# Fitting a nanobody to a Muldoonvirus nucleotide reductase subunit

Let's begin with a histidine in a loop of our target, nucleotide reductase subunit C from Muldoonvirus. It belongs to an acidic, aromatic surface, and our starting nanobody gathers around it.

Here is the target, possibly a single domain: MKQLADVLKLIADEFYENGKEPGESWDLVDEDDWTDEGKYQYRSDVYFIPEHDVHVCVSSSRSGSHWSDWYYGDYYFSIVAPQTKTVTVTSYPSLEGDWNEAIINGD

Here is the starting binder: EVQLVESGGGLVQAGESLRLSCAASGSKFSFPEMGWYRQPPGKQREGVAAITSRGTTHYAESVKGRFAISKANAKNTVYLQMNSLRPEDTAVYYCKVESFSNSYWGQGTQVTVSS

Numbering runs sequentially along each chain, without an antibody scheme, making that histidine target His66. Every structure and outcome we will see is computed, not measured. Each candidate carries substitutions in the best binder so far, the baseline.

## E33I/F100V

With E33I/F100V, predicted binding comes out weaker than for the baseline. In CDR1, Glu33 normally pairs with target Arg62 and hydrogen-bonds to His66; in CDR3, Phe100 rests against target Pro22 and Tyr75. The candidate cannot be placed reliably, so we cannot apportion blame.

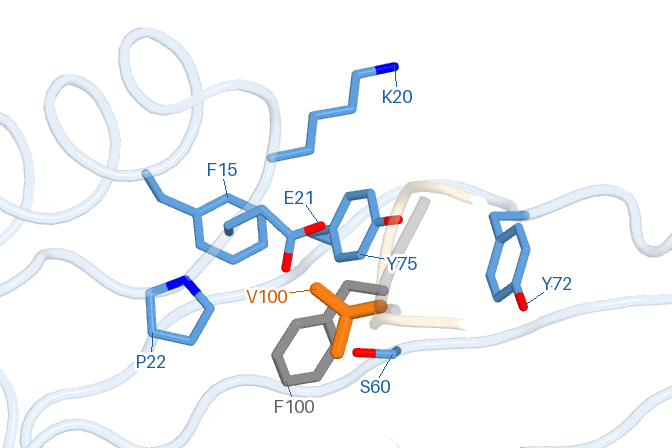
F100V, overlaid on the earlier pose near target Pro22 and Tyr75, with old side chain gray, new orange and target blue. Dashes in these pictures mark polar contacts in a single prediction; the description keeps to bonds found in a majority of the models.

## P32W

The binder bearing P32W outperforms the baseline in prediction. Pro32, in CDR1, touches target Trp34 and Arg43. Tryptophan keeps both and reaches Ser60 and Tyr72, probably filling space that proline leaves empty. This becomes our baseline.

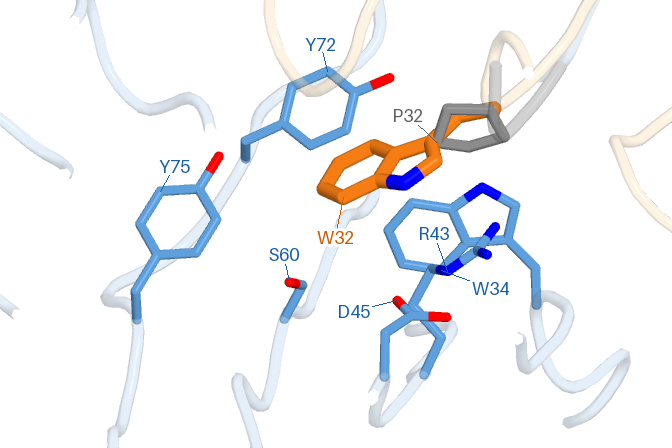
P32W beside target Trp34, Arg43, Ser60 and Tyr72.

## S99D/S101Y

In silico, the S99D/S101Y candidate's affinity declines sharply. These CDR3 serines normally hydrogen-bond to target Glu21 and Tyr75, respectively. Aspartate might repel Glu21, and tyrosine might crowd its neighbors, but without a trustworthy pose both are guesses.

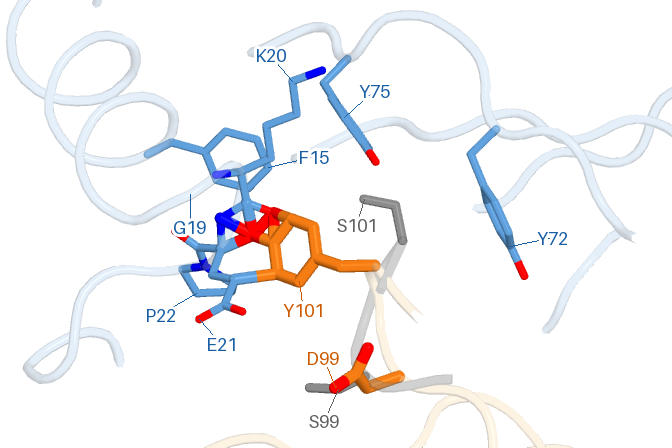
S99D/S101Y near target Glu21, Tyr72 and Tyr75.

## S53K

With S53K, modelled binding comes out weaker. This CDR2 position trades a hydrogen bond to target Glu31 for a salt bridge, but binder Arg54 loses its bond to that residue's backbone. The longer side chain may unsettle the loop.

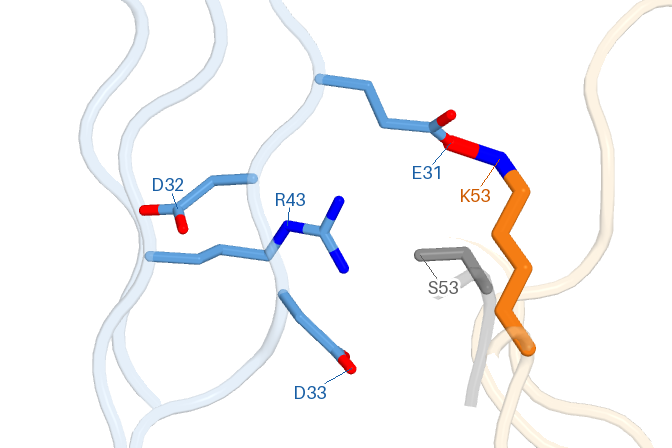
S53K beside target Glu31 and Asp33.

## E33S

The binder bearing E33S is predicted to underperform the baseline. Glutamate's links to target Arg62 and His66 vanish, and serine finds no lasting partner. Length and negative charge both plausibly matter here.

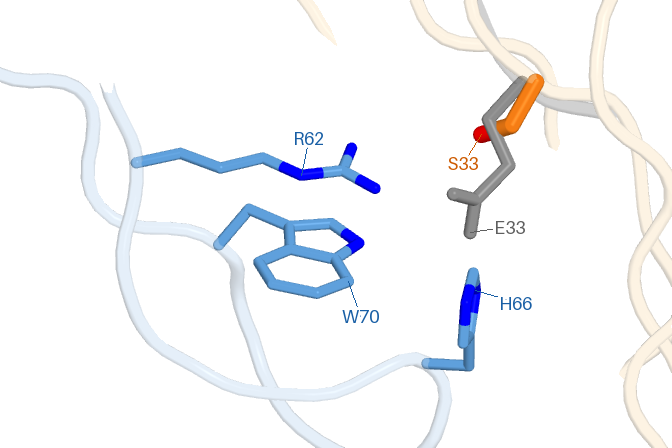
E33S near target Arg62 and His66.

## K28Y

In silico, K28Y lowers affinity. Lys28, in CDR1, hydrogen-bonds to the backbone of target Glu24 and Trp26 and pairs with Asp27. Tyrosine holds none of these, suggesting that lysine's flexible, charged tip suits this edge.

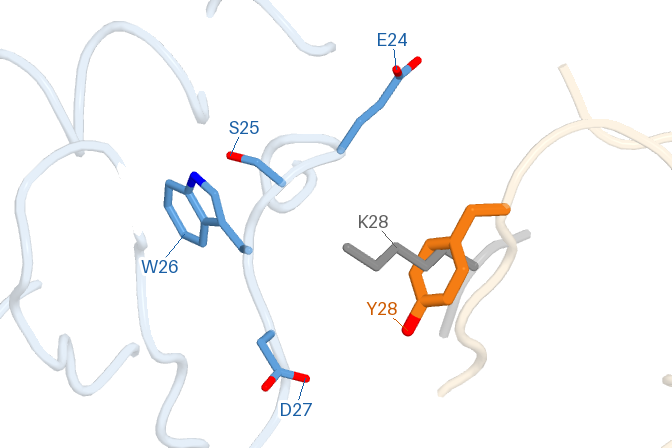
K28Y near target Glu24, Trp26 and Asp27.

## S99P

With S99P, predicted binding comes out about equal. Proline gives up serine's hydrogen bond and only grazes target Glu21, so that bond seems dispensable. We keep the baseline.

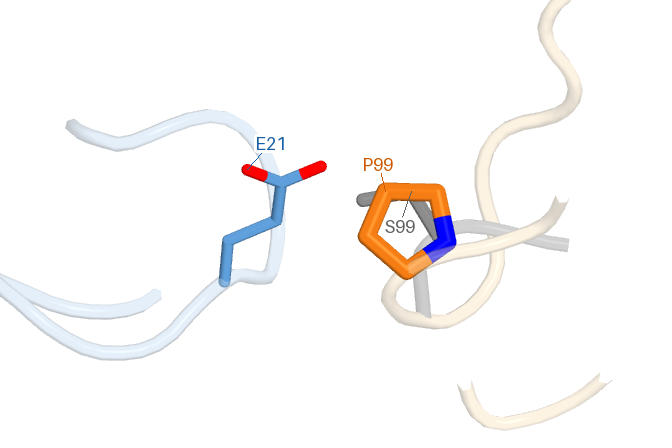
S99P beside target Glu21.

## S53V/R54S/E98R

The binder bearing S53V/R54S/E98R underperforms in the model. Val53 touches target Glu31 without serine's hydrogen bond. Ser54 bonds to target Asp33 but covers less of the acidic loop than arginine. In CDR3, Arg98 merely leans on target Tyr72, where glutamate made a hydrogen bond. We cannot separate these effects.

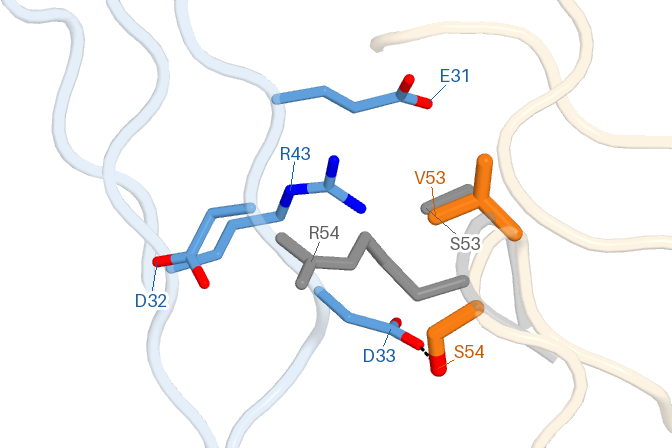
S53V and R54S beside target Glu31, Asp32 and Asp33.

## H58S/F100S

In silico, affinity declines with H58S/F100S. In CDR2, Ser58 gives up histidine's hold on target His66 and Trp67, while Ser100 abandons phenylalanine's packing against target Glu21 and Pro22. Binder Trp32 also loses much of its packing, so the damage may spread.

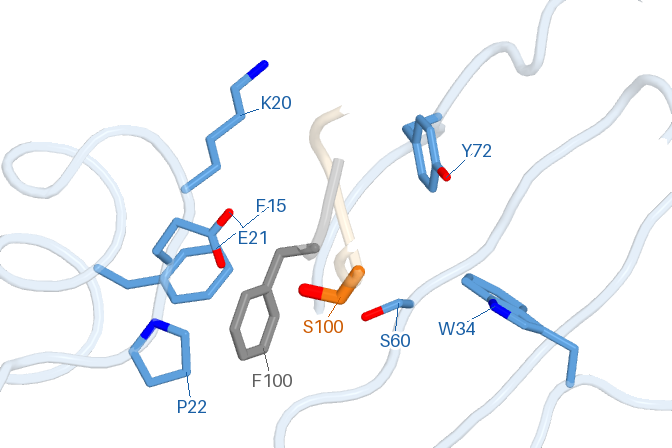
F100S near target Glu21, Pro22 and Tyr72.

## K28N/F29L/F100I

With K28N/F29L/F100I, computed binding comes out weaker. Asn28 loses lysine's polar bonds, and Leu29 leaves the target patch of Pro22, Trp26, Leu28 and Tyr47 that phenylalanine covers. Ile100 moves to target Phe15 and Tyr75, apparently without compensating for the loosened CDR1.

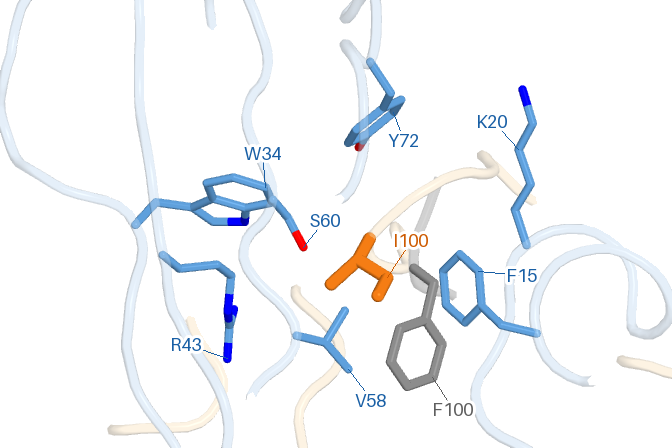
F100I near target Phe15 and Tyr72.

## T56R/S99R/F100G

The binder bearing T56R/S99R/F100G is predicted to outperform the baseline. In CDR2, Arg56 turns threonine's hydrogen bond to target Asp33 into a salt bridge and reaches Trp34 and Asp36. Arg99 likewise pairs with target Glu21. Gly100 gives up phenylalanine's packing but bonds to target Tyr72 through its backbone. Complementary charge is a plausible explanation, though no substitution earns individual credit. All three carry forward.

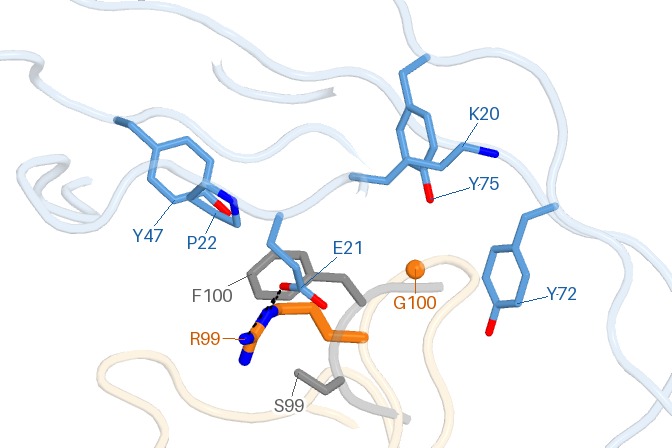
S99R and F100G near target Glu21, Pro22 and Tyr72.

## S101G/N102H

In silico, affinity improves with S101G/N102H. Gly101 largely withdraws from target Tyr72. His102, also in CDR3, keeps asparagine's bond to the target Gly19 backbone and packs against Glu21 instead of hydrogen-bonding. Elsewhere, binder Glu33 and framework Tyr37 gain packing around the target's His66 loop, perhaps reflecting better seating. We adopt both substitutions.

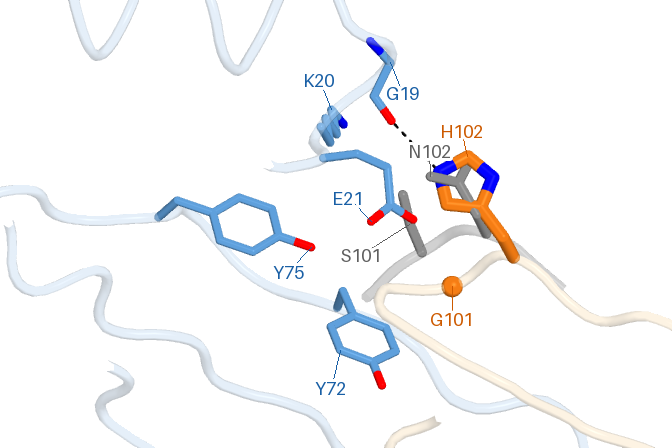
S101G/N102H near target Gly19, Glu21 and Tyr72.

## R99I

With R99I, predicted binding comes out far weaker. In this baseline, Arg99 hydrogen-bonds to target Tyr47; isoleucine only brushes Glu21, and packing around target His66 loosens. Proline was tolerated earlier, so the remodelled CDR3 may have come to depend on arginine.

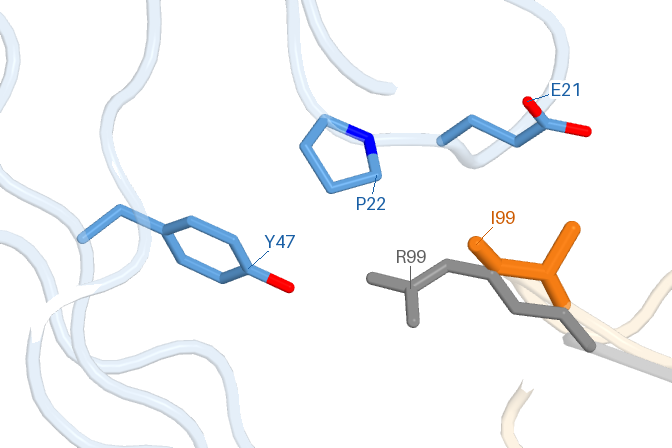
R99I near target Glu21 and Tyr47.

## R56I/G101Y

The binder bearing R56I/G101Y falls far below the baseline in prediction. Ile56 loses arginine's contacts with target Trp34 and Asp36. Tyr101 makes extensive new contacts, including target Ser60, Tyr72 and Tyr75, yet binder Trp32 loses Tyr72. The rings may compete for space, although either substitution could be responsible.

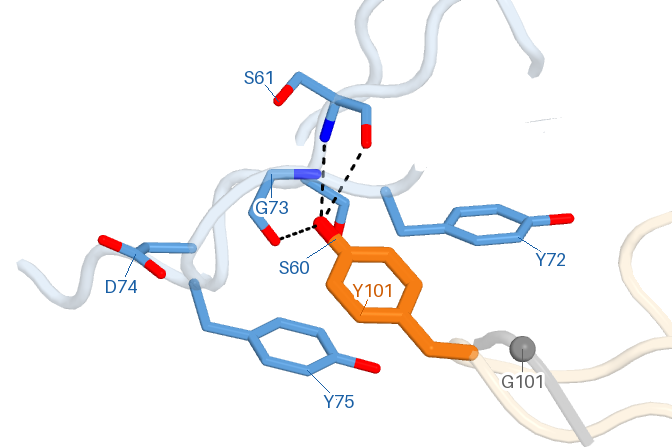
G101Y among target Ser60, Tyr72 and Tyr75.

## W32Y

In silico, W32Y reduces affinity steeply. Tyrosine retains target Trp34 and Arg43 but misses Ser60 and Tyr72, just as proline did. Binder Glu98 also loses its salt bridge to target Arg62. Tryptophan's larger ring system seems to be what fits.

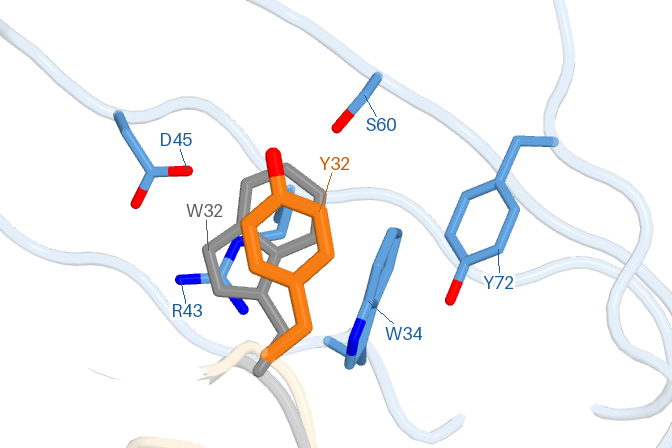
W32Y near target Trp34, Arg43, Ser60 and Tyr72.

## K28R/K96Y/R99F

With K28R/K96Y/R99F, modelled binding comes out far weaker. Arg28 keeps lysine's bond to the target Glu24 backbone but swaps Trp26 for Gly23. CDR3 position 96 hardly reaches the target with either side chain. Phe99 exchanges the bond to target Tyr47 for packing on Glu21 and Pro22. Losing Arg99 may again explain much of the drop.

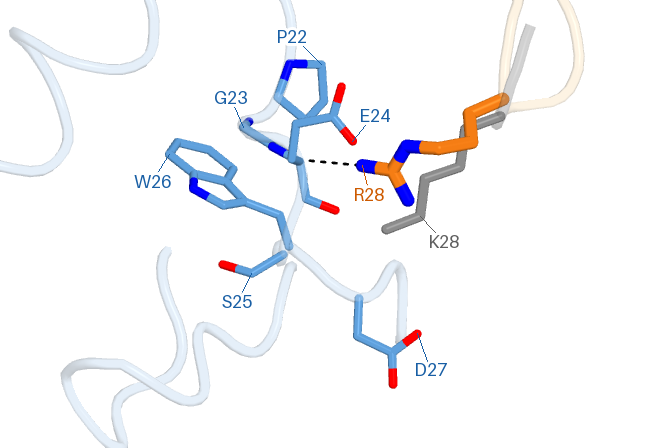
K28R beside target Gly23, Glu24 and Trp26.

## E33H

The binder bearing E33H is predicted to underperform by a wide margin. Histidine touches target His66 but loses glutamate's hydrogen bond there, its Arg62 salt bridge and its Trp70 packing. Binder Glu98 releases Arg62 too. As with serine, the missing negative charge is a likely cause.

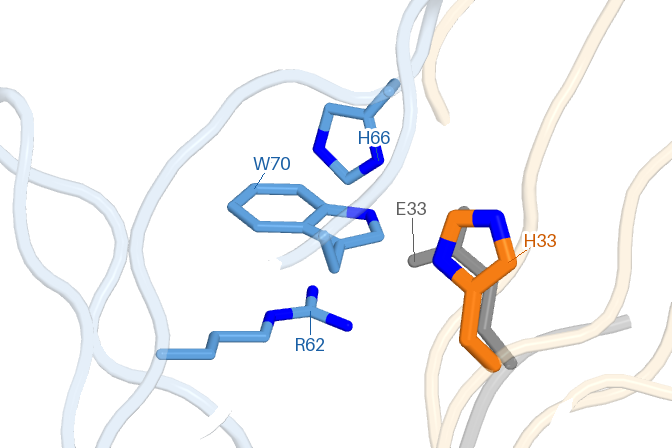
E33H near target Arg62, His66 and Trp70.

## R54G

In silico, the R54G candidate's affinity is on par with the baseline. Glycine sheds arginine's salt bridge to target Asp30 and its other side-chain contacts, retaining the backbone bond to Asp33. That side chain apparently adds little overall. The baseline stays.

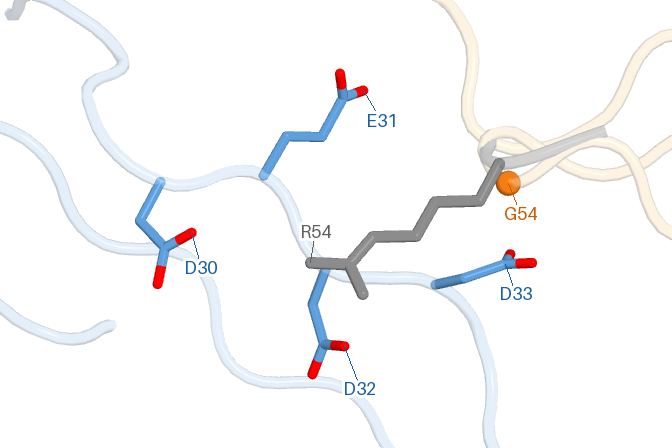
R54G beside target Asp30, Glu31, Asp32 and Asp33.

## What this target wants

Our best design combines P32W/T56R/S99R/F100G/S101G/N102H. It has a confidently modelled interface and is predicted to bind far better than the start.

Here is its sequence: EVQLVESGGGLVQAGESLRLSCAASGSKFSFWEMGWYRQPPGKQREGVAAITSRGRTHYAESVKGRFAISKANAKNTVYLQMNSLRPEDTAVYYCKVERGGHSYWGQGTQVTVSS

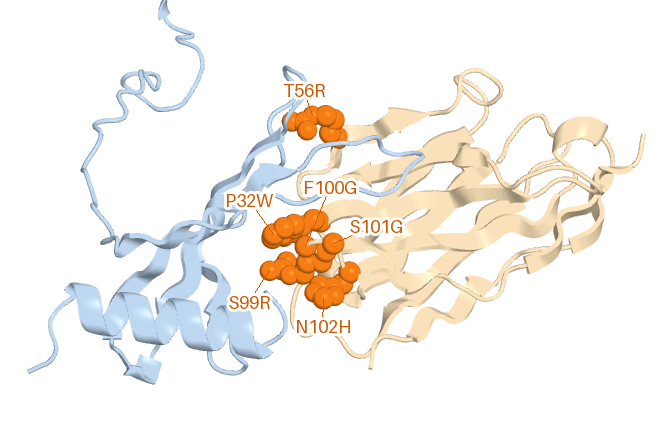
The final complex, target pale blue and binder pale orange, with side chains changed from the start as orange spheres.

The predictions favor binder Trp32 spanning target Trp34, Arg43, Ser60 and Tyr72, and Glu33 facing target Arg62 and His66. They favor Lys28 along the target backbone and, with this CDR3, Arg99 reaching target Tyr47. Each has support from a single substitution.

Evidence from combined substitutions more tentatively favors binder Phe29 on the hydrophobic patch, His58 against target His66, Glu98 near target Arg62 and Tyr72, Arg56 beside the acidic loop, and glycines at 100 and 101 followed by His102. Position 54 can spare its side chain.

The predictions disfavor smaller residues at binder position 32, losing the acid at 33, lysine at 53, greasy replacements for Arg99 and, less certainly, tyrosine at 101. On this surface, a new salt bridge or aromatic contact seems worthwhile only if the main anchors stay seated.